# Nanobody substitutions against a DUF1330 domain-containing protein

The target is a DUF1330 domain-containing protein from a Gammaproteobacteria bacterium.

Target sequence: MSAYIICDVQVKDRDYLQQYLDLSVHTLKPYGGQFLAQAGDLEIIEGDWKPGVLVIAEFPSMGKARAWYESVEYSKALKVKPLALSRNMILVDGVHRHQPP

Starting nanobody, numbered sequentially: QVKLEESGGGSVQAGGSLRLSCAASGHISSILSMGWFRQVPGKEREGVARISSGGGITWYADSVRDRFTISQDNAKNTVYLQMNSLKLEDTAIYYCTLLYRPGPNLWGFEEVWGQGTQVTVSS

Predicted structure:
């Protein structure tokens, strides 16, 4: 069972980006989060979407992802975020696979 | 290569205390955080505590809040876990972790794990 945070990030300032990343990256794992893509090379296959930096993180559930986003620990990164970047960010529920025991 | 060395594990009776240490060595460019996970055999690892470089941000699992205290000595790249009021449920292998940025890519991070140290709490 998984849920995904997907961010399309536009970087404003390199020094503030470093501060944001230093405050934010370590906050996911306590909530079961892990990065699946983090500023990887992009290829546009079709369509008009022109993303900046794409970040994908996986959490065990929608609830865990929300708990991370609302956590005291992540809130400190959110104070720096407006100086570092702007983004479009969504949380999406993953496919629920039926697995035998 | 970055390596972590844990120490301070062992056996203790319920209600007792232990202090774990973890020292990082090797070529370390920029440490973001250090912390502790634990694992009971047959179960998934769970986070215990984590501290940011510089010590300003700490996180604790609810099961250990108010009983465990994480601290660090940045000069020695060492993190400590003071474990008080230990319970039978705290029996596990405790792993130290370190998150750092190995190179100039601001988005590049690496997490290193220690070999683990056994903590056994008995009644």

All structures and binding effects here are computed predictions, and none has been measured.

## P104W/L106N/W107Q

In the nanobody's CDR3, P104 has no steady contact, L106 rests against target R14 and Q18, and W107 sits among target L17, L21, Q38, A39, V53 and V55. Predicted affinity decreases sharply, with no reliable binding mode. Polar amides probably suit this largely hydrophobic patch poorly, although the three effects cannot be separated.

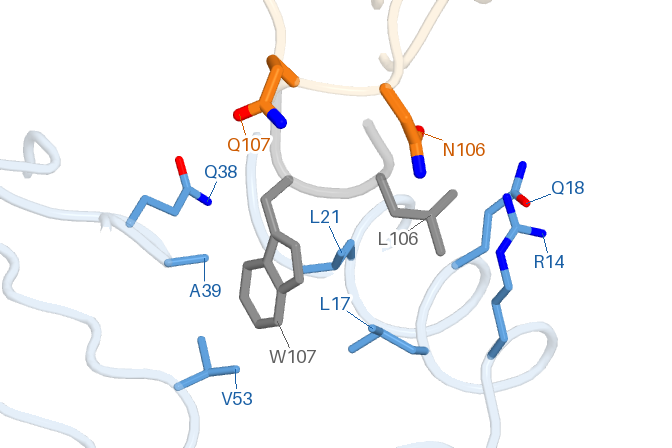
W107Q and L106N overlaid on the earlier pose near target R14, L17, L21 and V53, with old side chains gray, new ones orange and target residues blue. Here and below, any dashes link polar atoms that lie close in one sampled model; the text counts only contacts that most of the models share.

## G103S/P104E/W107F

This mutant pairs a smaller aromatic at 107 with substitutions at CDR3 residues G103 and P104, neither steadily touching the target. It greatly underperforms in silico and cannot be placed with confidence. Replacing glycine and proline may reshape the loop, adding to any cost of the smaller ring.

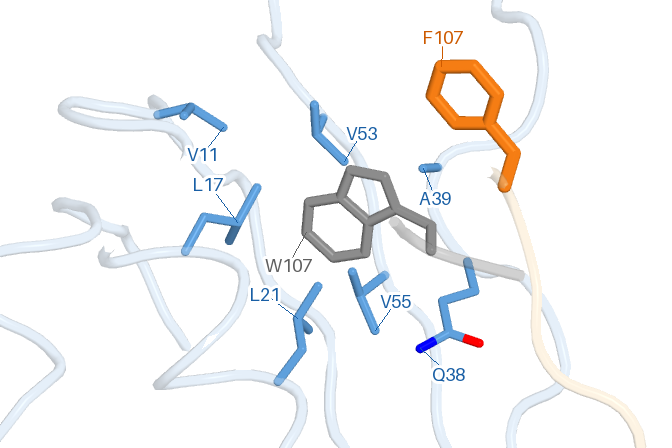
W107F overlaid on the earlier pose, among target L17, L21, A39, V53 and V55.

## F109P

CDR3 residue F109 lies against L21 and V25 on a target helix. Proline is predicted to impair binding severely, leaving no convincing pose. It removes the aromatic ring and constrains the backbone, and either could be responsible.

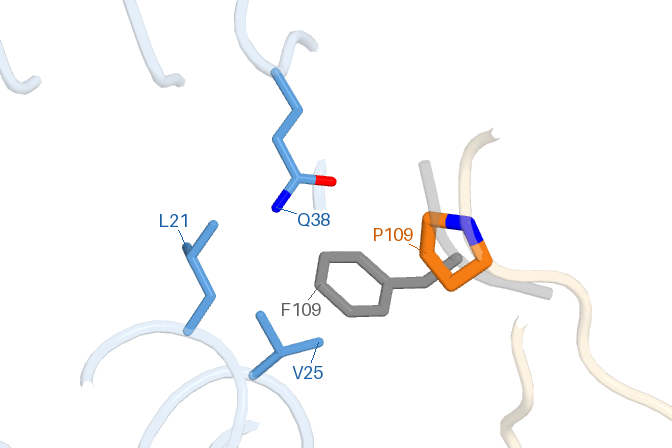
F109P overlaid on the earlier pose, beside target L21, V25 and Q38.

## I57D/T58H/W59V

In CDR2, I57 leans on target K76, T58 grazes target E73, and W59 covers target P30. The mutant is a much poorer predicted binder, with no dependable pose. Aspartate could in principle pair with K76, but lost nonpolar surface or repulsion from E73 may outweigh that.

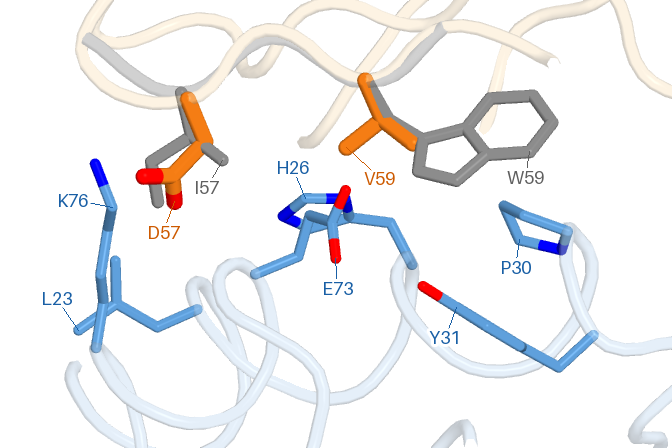
I57D and W59V overlaid on the earlier pose, near target P30, E73 and K76.

## W107L

Only the nanobody's W107 changes, in the patch around target L17, L21 and V53. Leucine is predicted to be highly damaging, and the complex becomes uncertain. Hydrophobicity alone seems insufficient here, and the site probably needs a broad, flat ring.

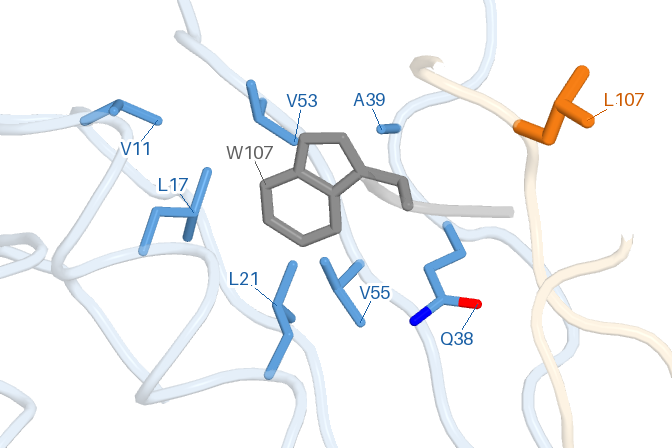
W107L overlaid on the earlier pose, among target L17, L21, V53 and V55.

## R50L/S52F/L106F

CDR2 residues R50 and S52 only brush target H26, while CDR3 residue L106 meets target R14 and Q18. Predicted affinity decreases steeply, and no credible pose emerges. The phenylalanines may crowd the interface, though no single substitution can be blamed.

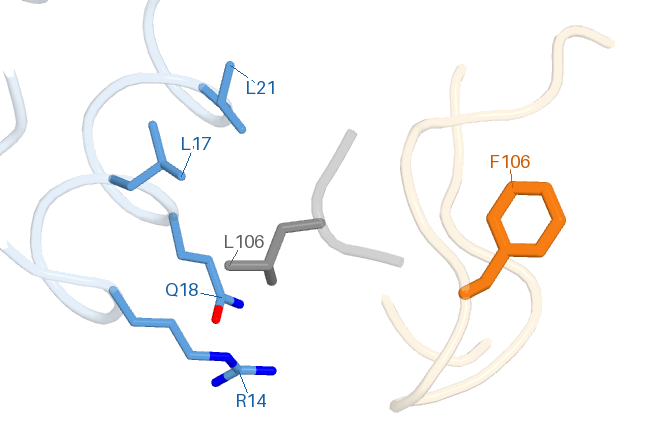
L106F overlaid on the earlier pose, beside target R14, L17, Q18 and L21.

## L32M/L99F

CDR1 residue L32 touches target D22, and CDR3 residue L99 touches target V25 and H26. The pair is predicted to be tolerated, with about the same binding, and the starting sequence remains the working design. The nanobody docks differently, however, with M32 on target D41 and L42 and F99 on target I44 and K50. The tie therefore says little about either substitution at the original site.

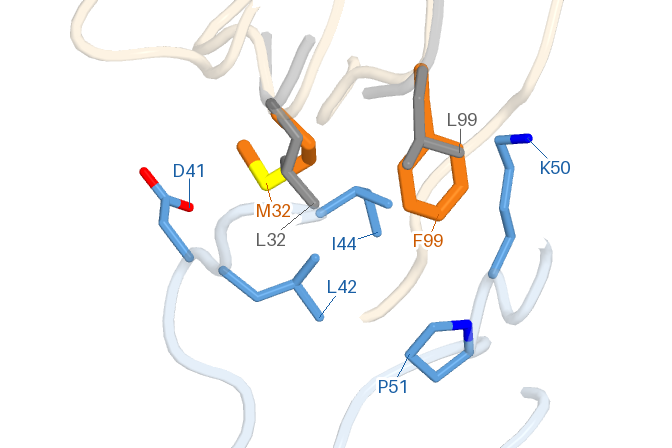
L32M and L99F with the old binder overlaid on the new pose, near target D41, L42, I44 and K50.

## I57V/W59F

Two CDR2 side chains shrink: I57, which contacts target K76, and W59, which contacts target P30. The mutant outperforms in silico and becomes the working design. F59 keeps the P30 contact, V57 has no steady partner, and nanobody T58 now rests on target H26. The smaller residues may let the loop settle closer to that histidine.

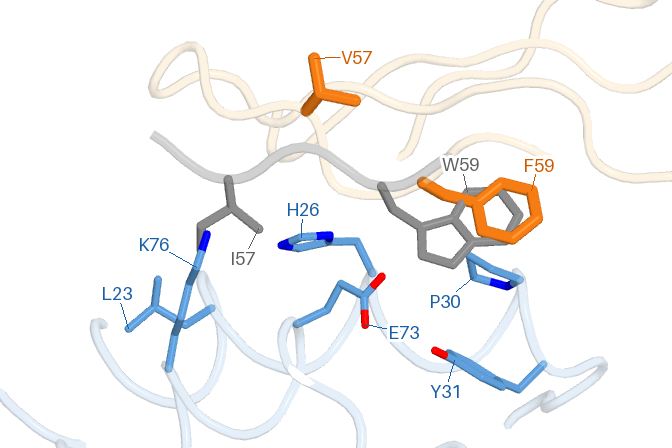
W59F and I57V near target H26, P30, E73 and K76.

## W107F

Phenylalanine now replaces CDR3 residue W107 without accompanying substitutions, in the patch spanning target L17 to V55. It is predicted to impair binding and is not kept. F107 still reaches target L17, L21, A39 and V53, but misses Q38 and V55. Nanobody L32 shifts from target D22 to V25, and E111 loses its packing on target K29. The smaller ring apparently holds the pose while filling the site less completely.

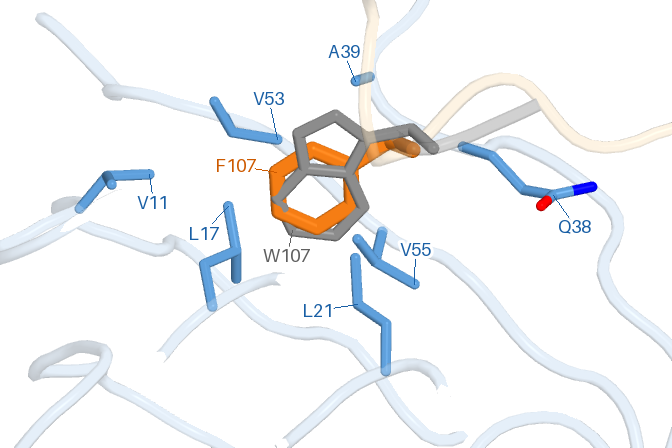
W107F among target L17, L21, Q38, A39, V53 and V55.

## R50K/S52R

Both CDR2 positions lie at the fringe of target H26. This mutant is a far poorer predicted binder and lacks a trustworthy pose. A long arginine may not fit where serine sat, or the added positive charge may be unwelcome near the histidine.

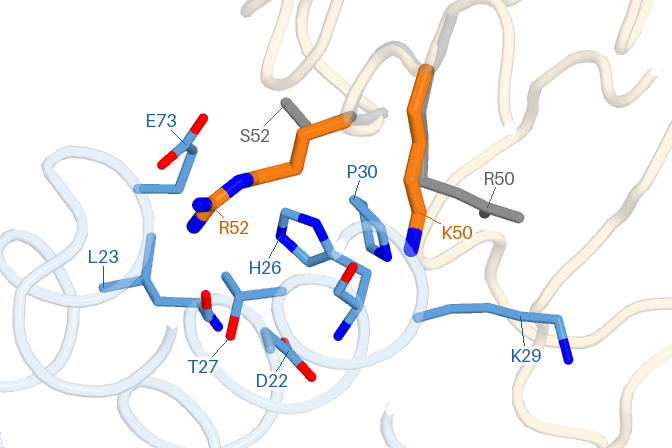
R50K and S52R overlaid on the earlier pose, near target D22, L23 and H26.

## R50A/T58R/R101F

In CDR2, R50 skims target H26 and T58 packs against it, while CDR3 residue R101 forms a salt bridge with target D22. The combination is predicted to be very damaging, with no well-defined complex. Losing the salt bridge is a plausible cause, as is crowding by R58.

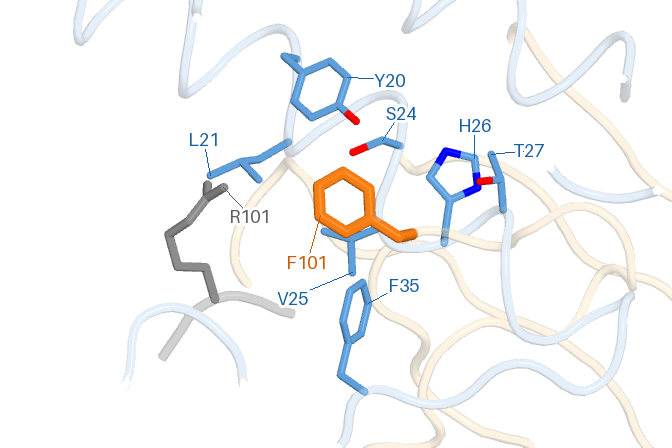
R101F overlaid on the earlier pose, near target L21, V25 and H26.

## L32V/S33G/R101K

Nanobody L32 and R101 both engage target D22, and S33 in CDR1 touches target H26. Predicted affinity decreases greatly, and the placement is unreliable. Lysine keeps the charge, but all three side chains are shorter or absent, so they may fall short of the target helix.

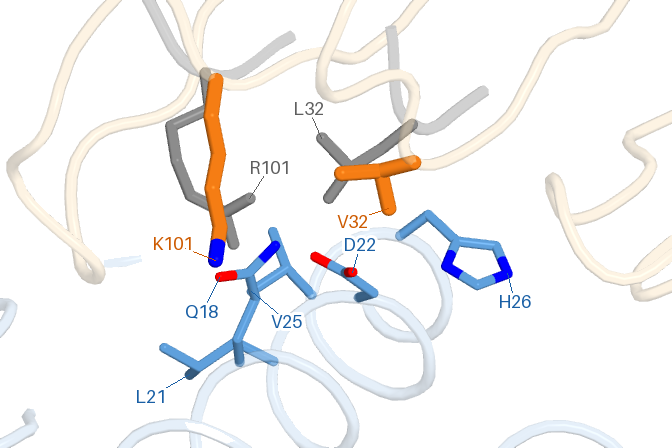
R101K and L32V near target L21, D22, V25 and H26.

## L32M

Methionine alone replaces CDR1 residue L32, which sits against target D22. It is predicted to improve binding greatly and is carried forward. M32 spans target L21, D22 and V25, probably because its longer, flexible chain can follow the helix surface.

Elsewhere, nanobody R50 packs against target H26, S52 hydrogen bonds to the backbone of target D22, and the W107 backbone hydrogen bonds to target Q38. These gains apparently outweigh the packing lost by W107 on target V55, F109 on target L21 and E111 on target K29.

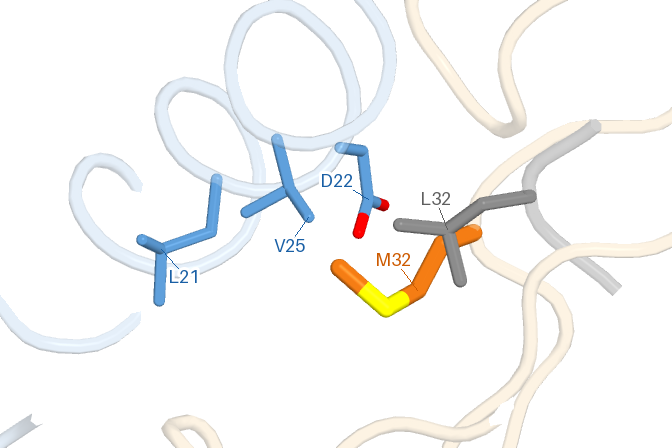
L32M beside target L21, D22 and V25.

## L106I

In the working design, CDR3 residue L106 contacts target R14, L17 and Q18. Its isomer underperforms in silico by a wide margin. I106 retains L17 and Q18 but loses R14, and the bond from nanobody S52 to target D22 disappears. Branching closer to the backbone may shorten the side chain's reach and shift the loop.

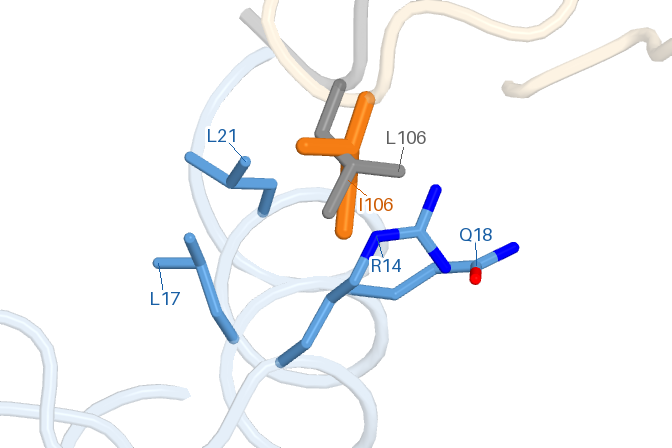
L106I beside target R14, L17, Q18 and L21.

## S33A

This substitution removes the hydroxyl from CDR1 residue S33, next to target H26. It is predicted to impair binding strongly. A33 still touches H26, and nanobody W107 even regains target V55, so the contacts do not explain the drop. The hydroxyl may provide useful polarity beside the histidine.

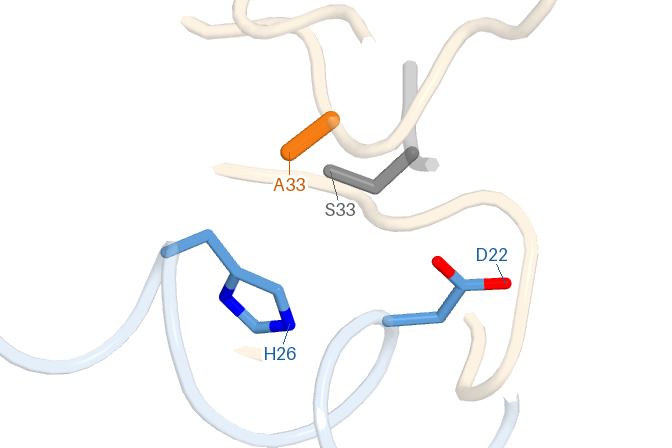
S33A near target D22 and H26.

## W107N

CDR3 residue W107 now contacts target L17, L21, Q38, A39 and V53, with a backbone hydrogen bond to Q38. Asparagine gives a much poorer predicted binder with no settled pose. A small polar side chain presumably leaves the hydrophobic patch unfilled.

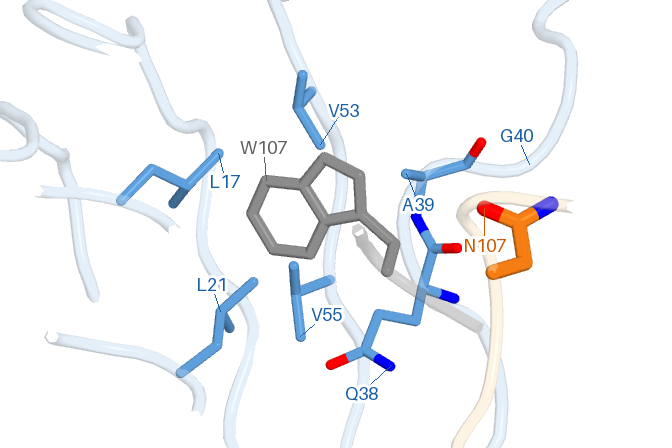
W107N overlaid on the earlier pose, among target L17, L21, Q38, A39 and V53.

## S33R/L106I/F109Y

Nanobody S33 touches target H26, L106 touches target R14, L17 and Q18, and F109 lies against target V25, F35 and Q38. Predicted affinity decreases heavily, and no reliable pose remains. L106I is already costly alone, so the separate effects of the bulky arginine and the tyrosine hydroxyl are unknown.

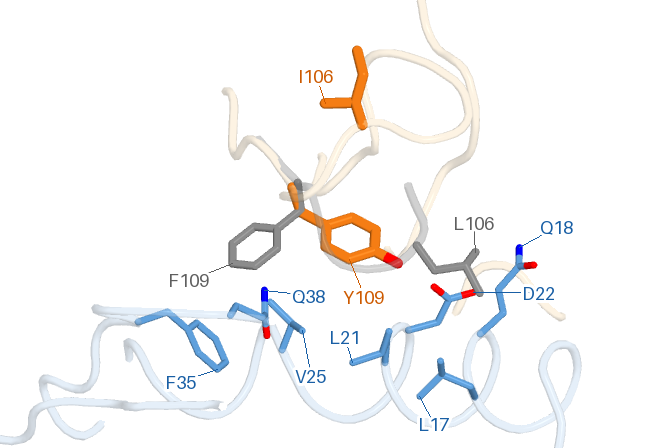
F109Y and L106I overlaid on the earlier pose, near target L17, Q18, V25, F35 and Q38.

## R50D/F59N/L99F

In CDR2, R50 rests on target H26 and F59 now only grazes target E73. In CDR3, L99 contacts target V25 and H26. The combination is predicted to be advantageous and becomes the working design.

D50 hydrogen bonds to H26, N59 packs against E73 and hydrogen bonds to target K76, and F99 retains V25 and H26. Nanobody S33 also gains a hydrogen bond to H26 and V57 reaches target L23 and K76, while S52 loses its bond to target D22. Short polar residues seem to complement this polar edge, though the gain cannot be assigned to one substitution.

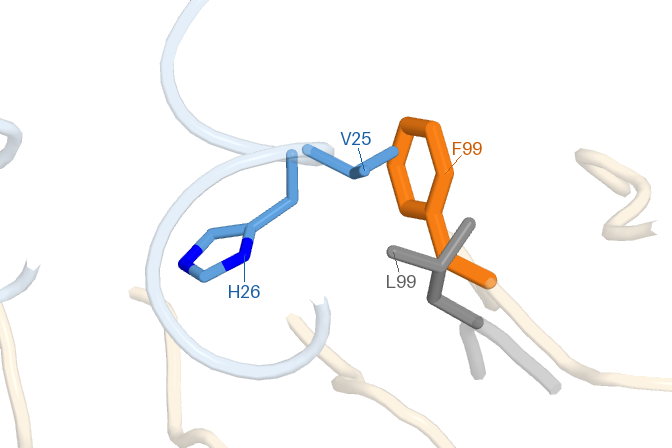
L99F beside target V25 and H26.

## I31L/S52D

CDR1 residue I31 makes only glancing contact with target D22, and CDR2 residue S52 sits against target L23. The mutant badly underperforms in silico and is discarded. L31 has no steady contact, and D52 stays on L23. These small changes hardly explain the loss, but a carboxylate beside a leucine and near the acidic D22 may be unfavorable.

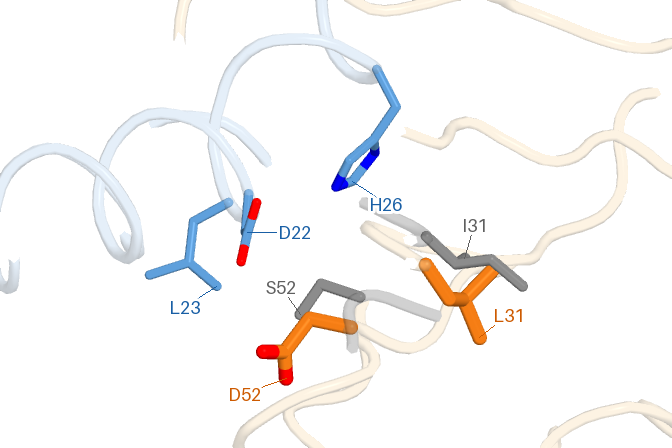
S52D and I31L near target D22, L23 and H26.

## Final design

The best design carries L32M/R50D/I57V/W59N/L99F. It is a far better predicted binder than the start, with a confidently modelled interface.

Final sequence: QVKLEESGGGSVQAGGSLRLSCAASGHISSIMSMGWFRQVPGKEREGVADISSGGGVTNYADSVRDRFTISQDNAKNTVYLQMNSLKLEDTAIYYCTLFYRPGPNLWGFEEVWGQGTQVTVSS

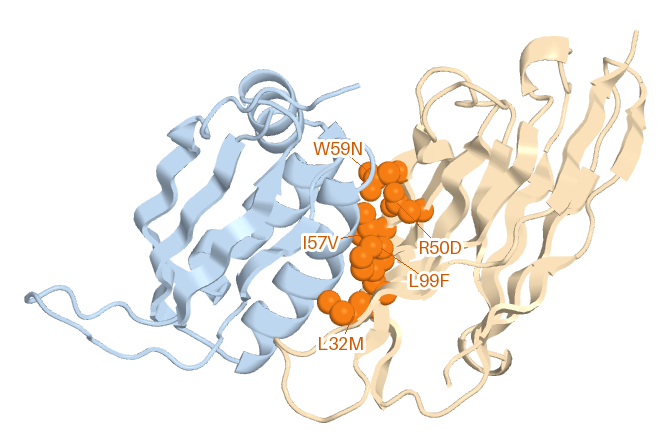
The whole final complex, with the target pale blue, the nanobody pale orange and side chains that differ from the start as orange spheres.

## What the predictions favor

The predictions favor tryptophan at nanobody position 107, filling the patch formed by target L17, L21, Q38, A39, V53 and V55. Phenylalanine is a poorer substitute, and leucine and asparagine are much poorer. Nearby, they favor leucine at 106 against target R14, L17 and Q18, and phenylalanine at 109 against target V25, F35 and Q38.

Along target L21 to V25, flexible methionine at 32 gives the clearest gain from a single substitution. Target H26 appears to suit small hydrogen-bonding partners, S33 and D50, alongside the ring of F99. Nanobody V57 and N59 cover the edge at target L23, E73 and K76. R101 and E111 form salt bridges with target D22 and K29, although neither is tested alone.

The substitutions to avoid are smaller residues at 107, isoleucine at 106, proline at 109 and alanine at 33. Bulky or charged residues at 52 and replacements of R101 also fare badly in the predictions, but only in combinations, so that evidence is weaker.